The target is a YceI-like domain-containing protein from Flavobacteriaceae, and the sequence used may be one domain of it. Its site is a set of loops rich in aromatic rings: Met1, Trp20, Phe21, His22, Phe37, Gly38, Ala39, Phe40, Ser65 and Phe66.

Target sequence: MKSTWLATYENVEIKVMNSWFHGEKMLVNGEVQDERFGAFSSNLTGHLIDSKGERKNIKANLGGSFSIHCNIFVDDKKMEVNKI

The starting design is a 93-residue minibinder that faces these loops with its second and third helices.

Starting sequence: DKEIKAIDKQKKIAKKVLKTAKKYKEDMIIEIAEEYLDYLNEFKSILKLERKNPKNKEIRKKAKKYRKGFKKNVKLFKKGKKLLKKIVKKKKQ

Here is the predicted structure of the unmutated complex.
Amino acid sequence: MKSTWLATYENVEIKVMNSWFHGEKMLVNGEVQDERFGAFSSNLTGHLIDSKGERKNIKANLGGSFSIHCNIFVDDKKMEVNKI
Amino acid sequence: DKEIKAIDKQKKIAKKVLKTAKKYKEDMIIEIAEEYLDYLNEFKSILKLERKNPKNKEIRKKAKKYRKGFKKNVKLFKKGKKLLKKIVKKKKQ
Repeated sequence: MKSTWLATYENVEIKVMNSWFHGEKMLVNGEVQDERFGAFSSNLTGHLIDSKGERKNIKANLGGSFSIHCNIFVDDKKMEVNKI
Repeated sequence: DKEIKAIDKQKKIAKKVLKTAKKYKEDMIIEIAEEYLDYLNEFKSILKLERKNPKNKEIRKKAKKYRKGFKKNVKLFKKGKKLLKKIVKKKKQ
């Protein structure tokens, strides 16, 4: 099972993907910024440059076993996440 | 050889779970077992390639990735096996 979550911060696309036995990825505007392999990997980190040119940190937290949930934060602000 | 033996042991366990899951038509557990077997087969193949090509950086990187995930993947699959046991017990009652 592959699960995908999307969030957007000012025109920046944040995509998180999970596979039960092949791990997780975070893509920021289509480029992989973090990758973990294997089950139960729960924290991904990345960054974006905002419209003012400032760097903001991205954190993604994944949890669960076979029904995975995902929360995405940009500088500690929780983003609206759409599961595809 | 010790890593391959561990993978083969896990494949035997997963095949038994798959057979039982198919008997009881448990689609989610069938998928779990099939994806776990895919991982195990890939890992075994990568380990064999690493032994034949010990200086190849791409093979070593891929082997390291799969090796790092092995213990965690075994643990996740055990959860799937326990879920199947619970389902089978309820259906026999």

All structures and outcomes here are computed predictions, untested by experiment. Each round modifies the baseline, the best design so far. Replaced residues always belong to the binder, and the residues they touch belong to the target.

Round 1 puts alanine in place of Met28, aspartate in place of Lys72 and phenylalanine in place of Leu76. Met28 rests on the target's Phe66 and Lys72 on Ala39, while Leu76 nestles among Trp20, Phe21, Ala39, Phe40, Ser65 and Phe66. Within the binder, these changes greatly decrease predicted affinity. Ala28 loses touch, Asp72 shifts to Phe40, and Phe76 gives up Phe40. Contacts also lapse at binder positions 39, 77 and 79, suggesting a disturbed fit.

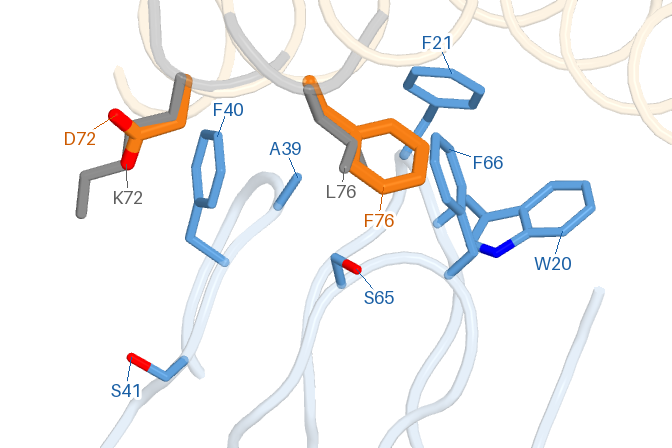
Phenylalanine for Leu76 and aspartate for Lys72 near the target's Trp20, Phe21, Ala39, Phe40 and Phe66, with old side chains gray, new ones orange and target residues blue. In every panel, a dashed line is a polar contact in that particular model; the discussion ignores those that don't recur across predictions.

Round 2 tries valine in place of Ile32, glutamine in place of Glu35 and glutamine in place of Asn73. Ile32 lies against Trp20, Phe21 and Phe66. Glu35 hydrogen-bonds to the backbone of Met1, and Asn73 to that of Phe21 and Ala39. When these go in, predicted affinity falls steeply, and no reliable binding arrangement emerges. Backbone bonds demand exact reach, so the longer side chain at 73 is one suspect.

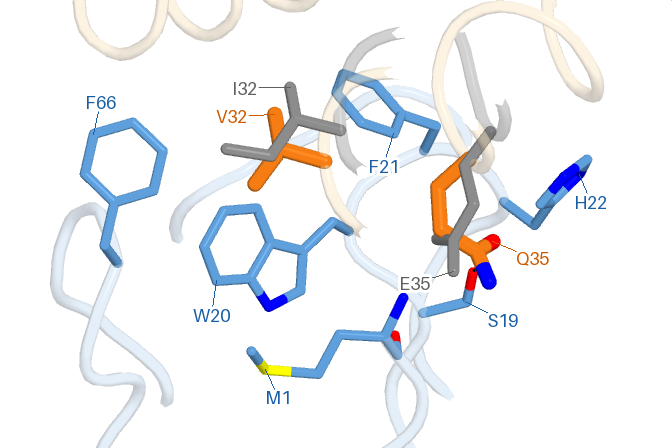
Glutamine for Glu35 and valine for Ile32 beside the target's Met1, Trp20, Phe21 and Phe66.

Round 3 has leucine in place of Arg60, asparagine in place of Ala63 and tyrosine in place of Asn73. Only Asn73 has lasting target contacts, at Phe21 and Ala39. Judged against the baseline, the set confers much weaker predicted binding. The complex is too uncertain to read, but a bulky ring probably cannot copy a small amide's backbone bonds.

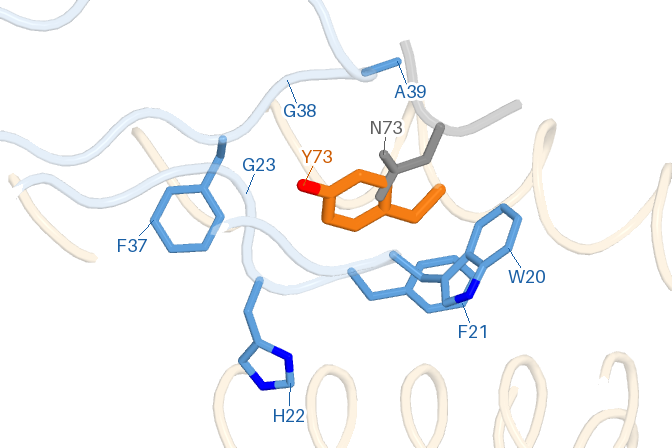
Tyrosine for Asn73 among the target's Phe21, Phe37, Gly38 and Ala39.

Round 4 brings isoleucine in place of Glu31, glutamine in place of Lys65 and glutamine in place of Leu76. Glu31 bonds to Met1's backbone and touches Trp20, Lys65 touches Phe37 and forms a salt bridge with the target's own Glu35, and Leu76 sits among the rings. My read is a probable loss in predicted affinity. Ile31 keeps only Trp20, and Gln65 only Phe37. Gln76 bonds to Ser65's backbone but leaves Trp20, Ala39 and Phe40, perhaps a poor trade in such an oily spot.

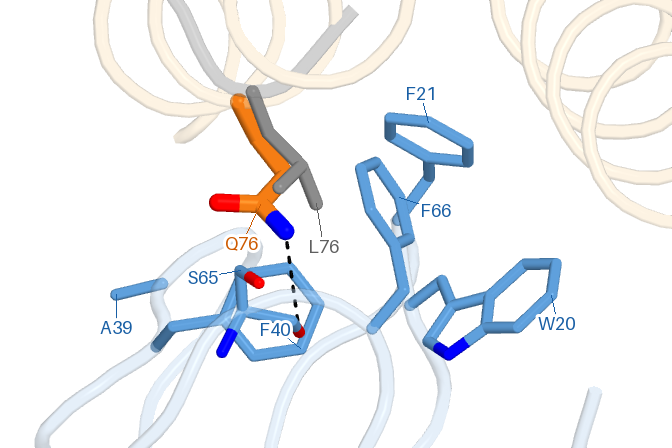
Glutamine for Leu76 amid the target's Trp20, Phe21, Phe40, Ser65 and Phe66.

Round 5 sets aspartate in place of both Glu35, which reaches Met1, Trp20 and Phe21, and Lys72, which leans on Ala39. With these in place, the target is predicted to be engaged worse than by the baseline. Asp35 bonds to His22 and Phe21's backbone, and Asp72 only grazes its loop. The binder's Asn73 loses its bond to Ala39, and Lys79 its bond to Ser65. The shorter acid at 35 seems unable to reach Met1.

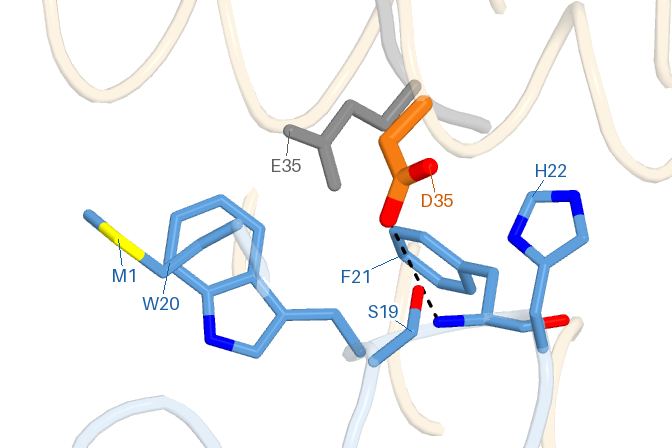
Aspartate for Glu35 near the target's Met1, Trp20, Phe21 and His22.

Round 6 uses glutamate in place of Ile32, which meets Trp20, Phe21 and Phe66, and phenylalanine in place of Tyr66, which meets Phe37. On a quick pass, the pair seems to hurt predicted binding badly. No dependable complex appears. Burying a charge among aromatic rings looks costlier than dropping a hydroxyl, though the two are not separated.

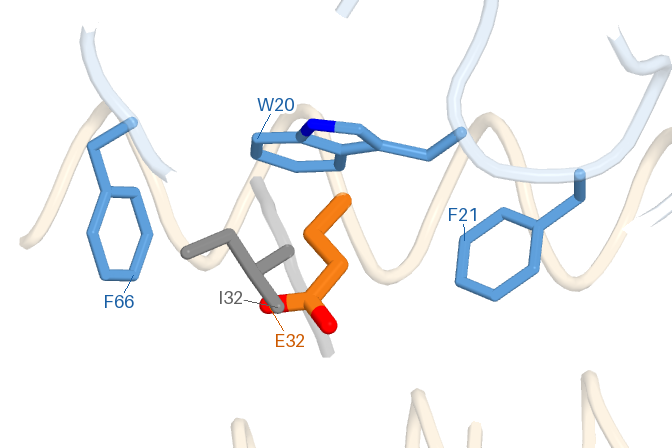
Glutamate for Ile32 facing the target's Trp20, Phe21 and Phe66.

Round 7 takes phenylalanine in place of Tyr39 and lysine in place of Tyr66. Both tyrosines press on the target's Phe37, and Tyr39 also on Phe21. Together the changes sharply decrease the binder's predicted affinity, leaving its placement unresolved. Losing a ring beside Phe37 may be responsible, but either hydroxyl could matter too.

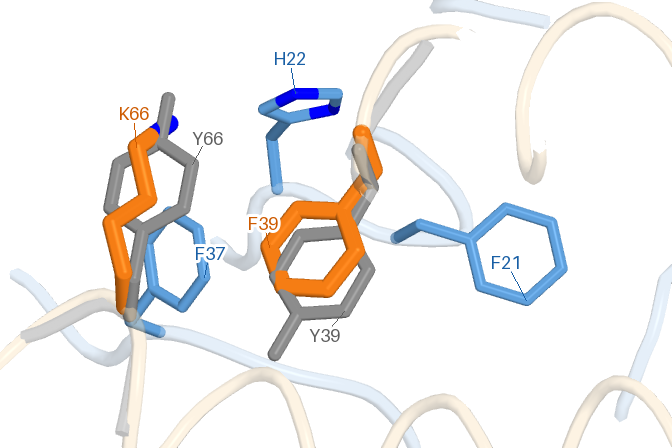
Phenylalanine for Tyr39 and lysine for Tyr66, laid onto the baseline's pose, near the target's Phe21, His22 and Phe37.

Round 8 puts leucine in place of Ile32, valine in place of Asp38 and methionine in place of Lys65. Ile32 touches Trp20, Phe21 and Phe66, Asp38 has no regular partner, and Lys65 meets the target's Phe37 and Glu35. When these go in, predicted affinity rises, and all three enter the baseline. Leu32 keeps the same rings, Val38 stays clear of the target, and Met65 holds Phe37 without the salt bridge. The binder's Met28 now also reaches Trp20, and Lys79 reaches Phe66. Snugger nonpolar packing may explain the gain, which cannot be assigned to one replacement.

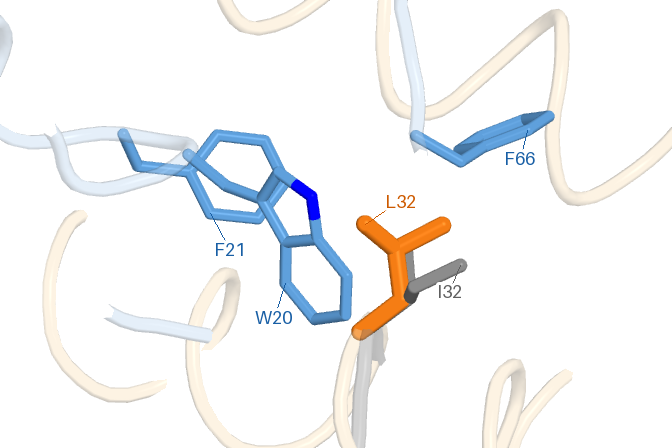
Leucine for Ile32 against the target's Trp20, Phe21 and Phe66.

Round 9 tries alanine in place of Lys72, glutamine in place of Lys79 and methionine in place of Leu83. Lys72 touches Ala39, Lys79 lies on Phe40 and Phe66, and Leu83 just brushes Phe66. Against the new baseline, this confers greatly diminished predicted binding. Ala72 and Gln79 keep the same partners and Met83 settles onto Phe66, so the contacts do not explain the drop.

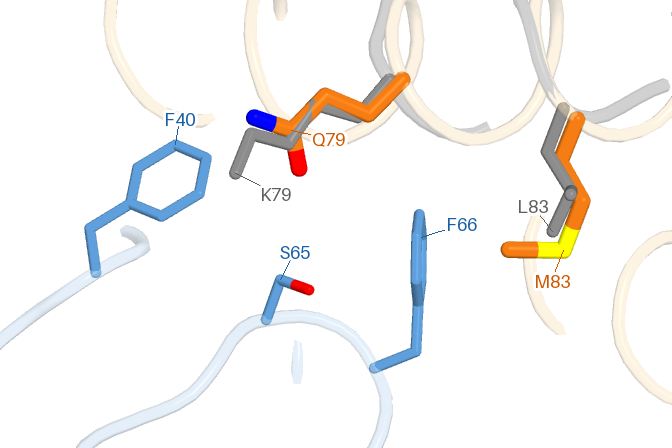
Glutamine for Lys79 and methionine for Leu83 by the target's Phe40, Ser65 and Phe66.

Round 10 has arginine in place of Lys72, next to Ala39, and glutamine in place of Leu76, in the middle of the aromatic cluster. I read this as a large loss in predicted affinity. Arg72 bonds to Gly38's backbone, but Gln76 retains only Phe40. The binder's Asn73 loses Ala39, and Lys75 and Lys79 leave Phe40. As in round 4, a polar side chain at 76 seems to loosen the surrounding packing.

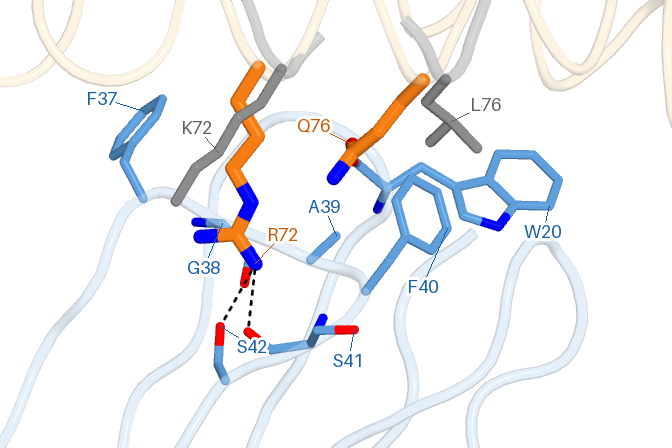
Glutamine for Leu76 and arginine for Lys72 near the target's Trp20, Gly38, Ala39 and Phe40.

Round 11 brings glutamine in place of Met28, which spans Trp20 and Phe66, and phenylalanine in place of Lys72, which touches Ala39. With these in place, modelled engagement is far worse than the baseline's. Gln28 keeps only Trp20. Phe72 covers Gly38 and Ala39, while the binder's Asn73 and Leu76 both lose Ala39, so the new ring may be displacing that loop.

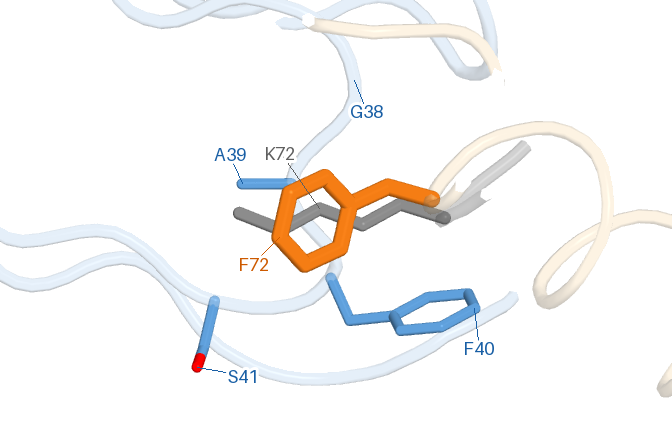
Phenylalanine for Lys72 along the target's Gly38, Ala39 and Phe40.

Round 12 sets serine in place of Glu42, which hydrogen-bonds to His22, and methionine in place of Leu76, within the ring cluster. At first glance, the pair seems very harmful to predicted binding. The binder finds no convincing position. Serine is probably too short for His22, and flexible methionine may fill the cluster less well than branched leucine.

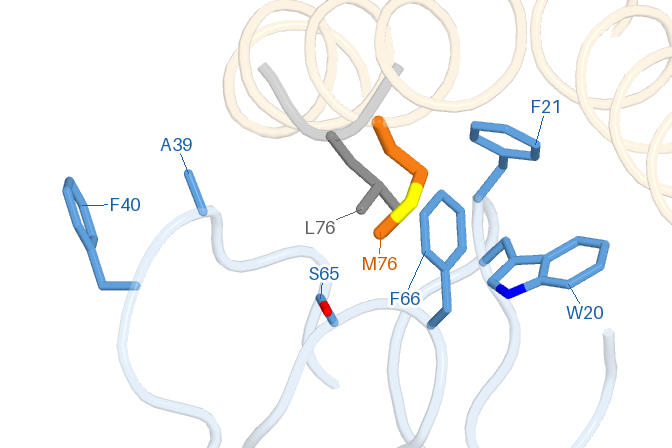
Methionine for Leu76 surrounded by the target's Trp20, Phe21, Ala39, Phe40 and Phe66.

Round 13 uses isoleucine in place of Glu31 and arginine in place of Glu35. Both glutamates bond to Met1's backbone and lie against Trp20. These changes strongly decrease the binder's predicted affinity and yield no trustworthy complex. Neither new side chain can accept a hydrogen bond, which plausibly releases the start of the target chain.

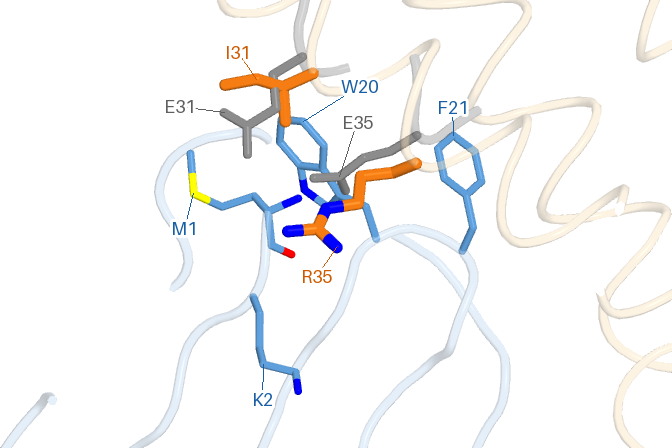
Arginine for Glu35 and isoleucine for Glu31 near the target's Met1, Lys2, Trp20 and Phe21.

Round 14 takes alanine in place of Gly69, which skims Phe37 and Gly38, and methionine in place of Lys79, which lies on Phe40 and Phe66. When these go in, predicted affinity rises, and both join the baseline. Ala69 now rests on Phe37, and Met79 keeps both rings. The added methyl may fill a gap and steady the helix, while methionine offers lysine's long reach without its charge. Either could supply the gain.

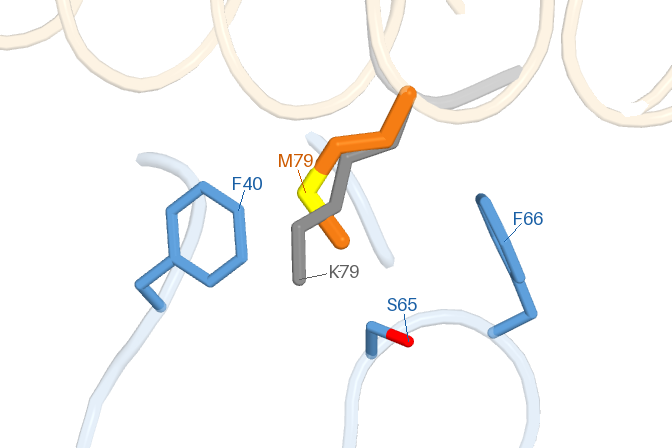
Methionine for Lys79 beside the target's Phe40, Ser65 and Phe66.

Round 15 puts lysine in place of Asn73, the backbone partner of Phe21 and Ala39, and alanine in place of Gly80, which hardly meets Phe66. Judged against the updated baseline, the pair confers far poorer predicted binding, with no settled arrangement. Glutamine, tyrosine and lysine at 73 all accompany this result, suggesting that asparagine's short amide matters, although it is never changed alone.

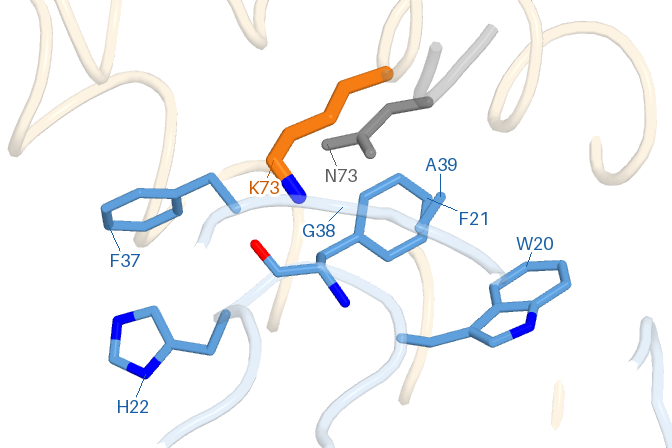
Lysine for Asn73 near the target's Phe21, Phe37, Gly38 and Ala39.

Round 16 tries isoleucine in place of Leu32, isoleucine in place of Ala69 and proline in place of Leu83. Leu32 touches Trp20, Phe21 and Phe66, Ala69 touches Phe37, and Leu83 now sits on Phe66. My reading is a steep loss in predicted affinity. Both isoleucines keep those partners, but Pro83 loses Phe66. The binder's Tyr66 gains His22 and Lys72 gains Gly38, while Tyr39 leaves Phe37 and both bonds to Met1 vanish. Bulk at 69 may shift the binder, and proline probably distorts the third helix.

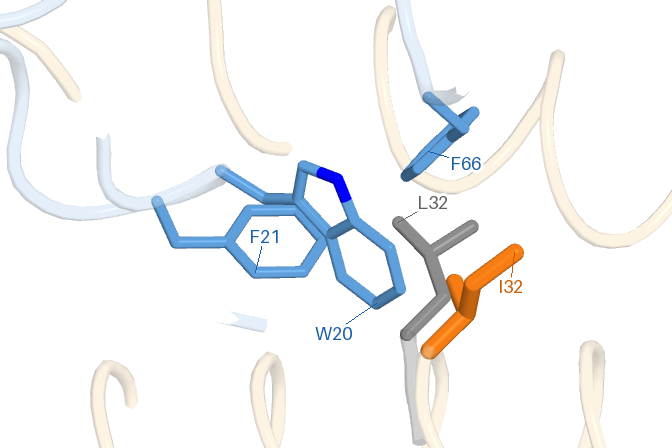
Isoleucine for Leu32 next to the target's Trp20, Phe21 and Phe66.

Round 17 has leucine in place of Tyr36, tryptophan in place of Lys75 and histidine in place of Met79. Tyr36 contacts Phe21, Lys75 contacts Phe40, and Met79 spans Phe40 and Phe66. With these in place, the target is predicted to be engaged much worse than by the baseline. No clear complex forms. Rigid rings may crowd Phe40, or Phe21 may miss its tyrosine.

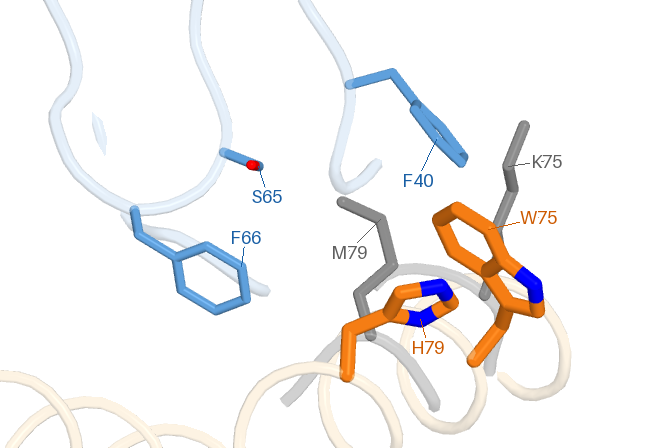
Histidine for Met79 and tryptophan for Lys75 around the target's Phe40, Ser65 and Phe66.

Round 18 brings isoleucine in place of Glu31, leucine in place of Tyr39 and arginine in place of Glu42. Glu31 bonds to Met1, Tyr39 bridges Phe21 and Phe37, and Glu42 bonds to His22. On a quick look, the set seems to damage predicted binding severely. The docking is uncertain, perhaps because both acids and a ring disappear at once.

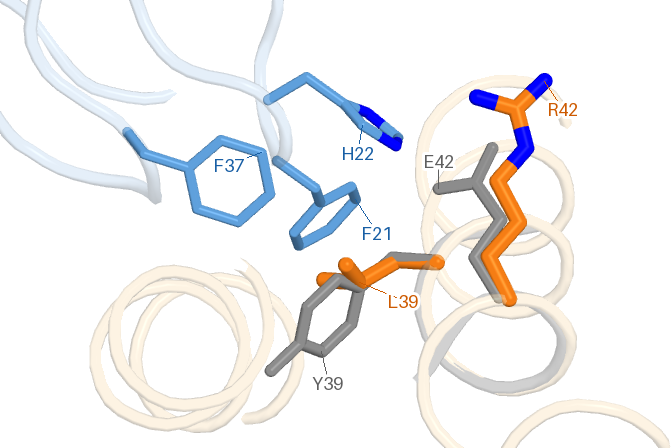
Arginine for Glu42 and leucine for Tyr39, laid onto the baseline's pose, by the target's Phe21, His22 and Phe37.

Round 19 sets tryptophan in place of Glu31 and asparagine in place of Glu35. Both acids bond to Met1's backbone and touch Trp20, and Glu35 also meets Phe21. The changes greatly decrease the binder's predicted affinity. Trp31 still lies on Met1 and Trp20, and Asn35 only on Phe21. Both backbone bonds are gone, and extra aromatic surface apparently does not compensate.

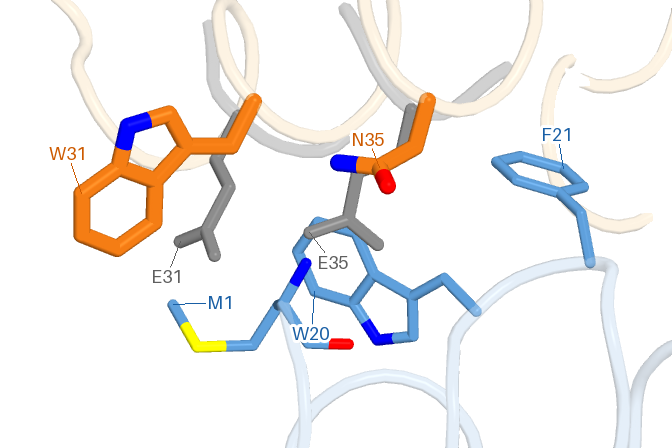
Asparagine for Glu35 and tryptophan for Glu31 beside the target's Met1, Trp20 and Phe21.

The best design overall comes from round 14 and carries Leu32, Val38, Met65, Ala69 and Met79. It is predicted to bind far better than the starting design, and its interface is modelled with confidence.

Final sequence: DKEIKAIDKQKKIAKKVLKTAKKYKEDMIIELAEEYLVYLNEFKSILKLERKNPKNKEIRKKAKMYRKAFKKNVKLFKMGKKLLKKIVKKKKQ

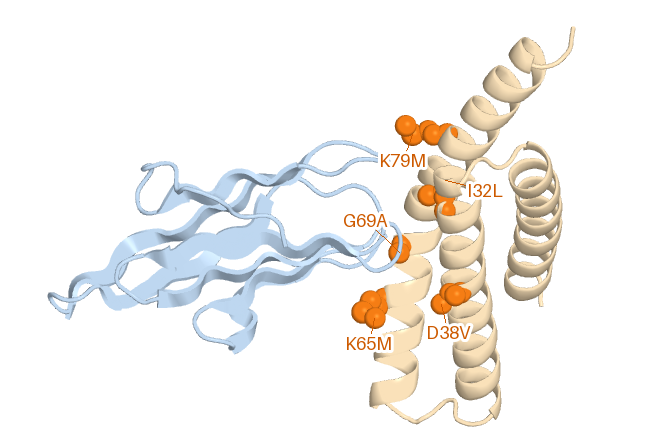
The whole final complex, with the target pale blue, the binder pale orange and side chains that differ from the start as orange spheres.

For this target, the predictions favor well-fitted nonpolar side chains against the loop aromatics. On the binder, that means Leu76 at the center, Met28 and Leu32 on Trp20 and Phe66, Tyr36 and Phe77 on Phe21, and Met79 and Leu83 toward Phe66. The target's Phe37 is covered by the binder's Tyr39, Met65, Tyr66 and small Ala69. Polar groups are favored where their length suits a particular partner: Glu31 and Glu35 for Met1's backbone, Glu42 for His22, and Asn73 for the backbone of Phe21 and Ala39. Lysine remains the preferred choice at 72 and 75, beside Ala39 and Phe40.

Because replacements always come in groups, these preferences are inferences. The predictions argue against charge at 32, swapping Leu76 even for another nonpolar residue, longer side chains at 73, removing or shortening the glutamates, added bulk at 69, 72 or 75, and proline in the third helix.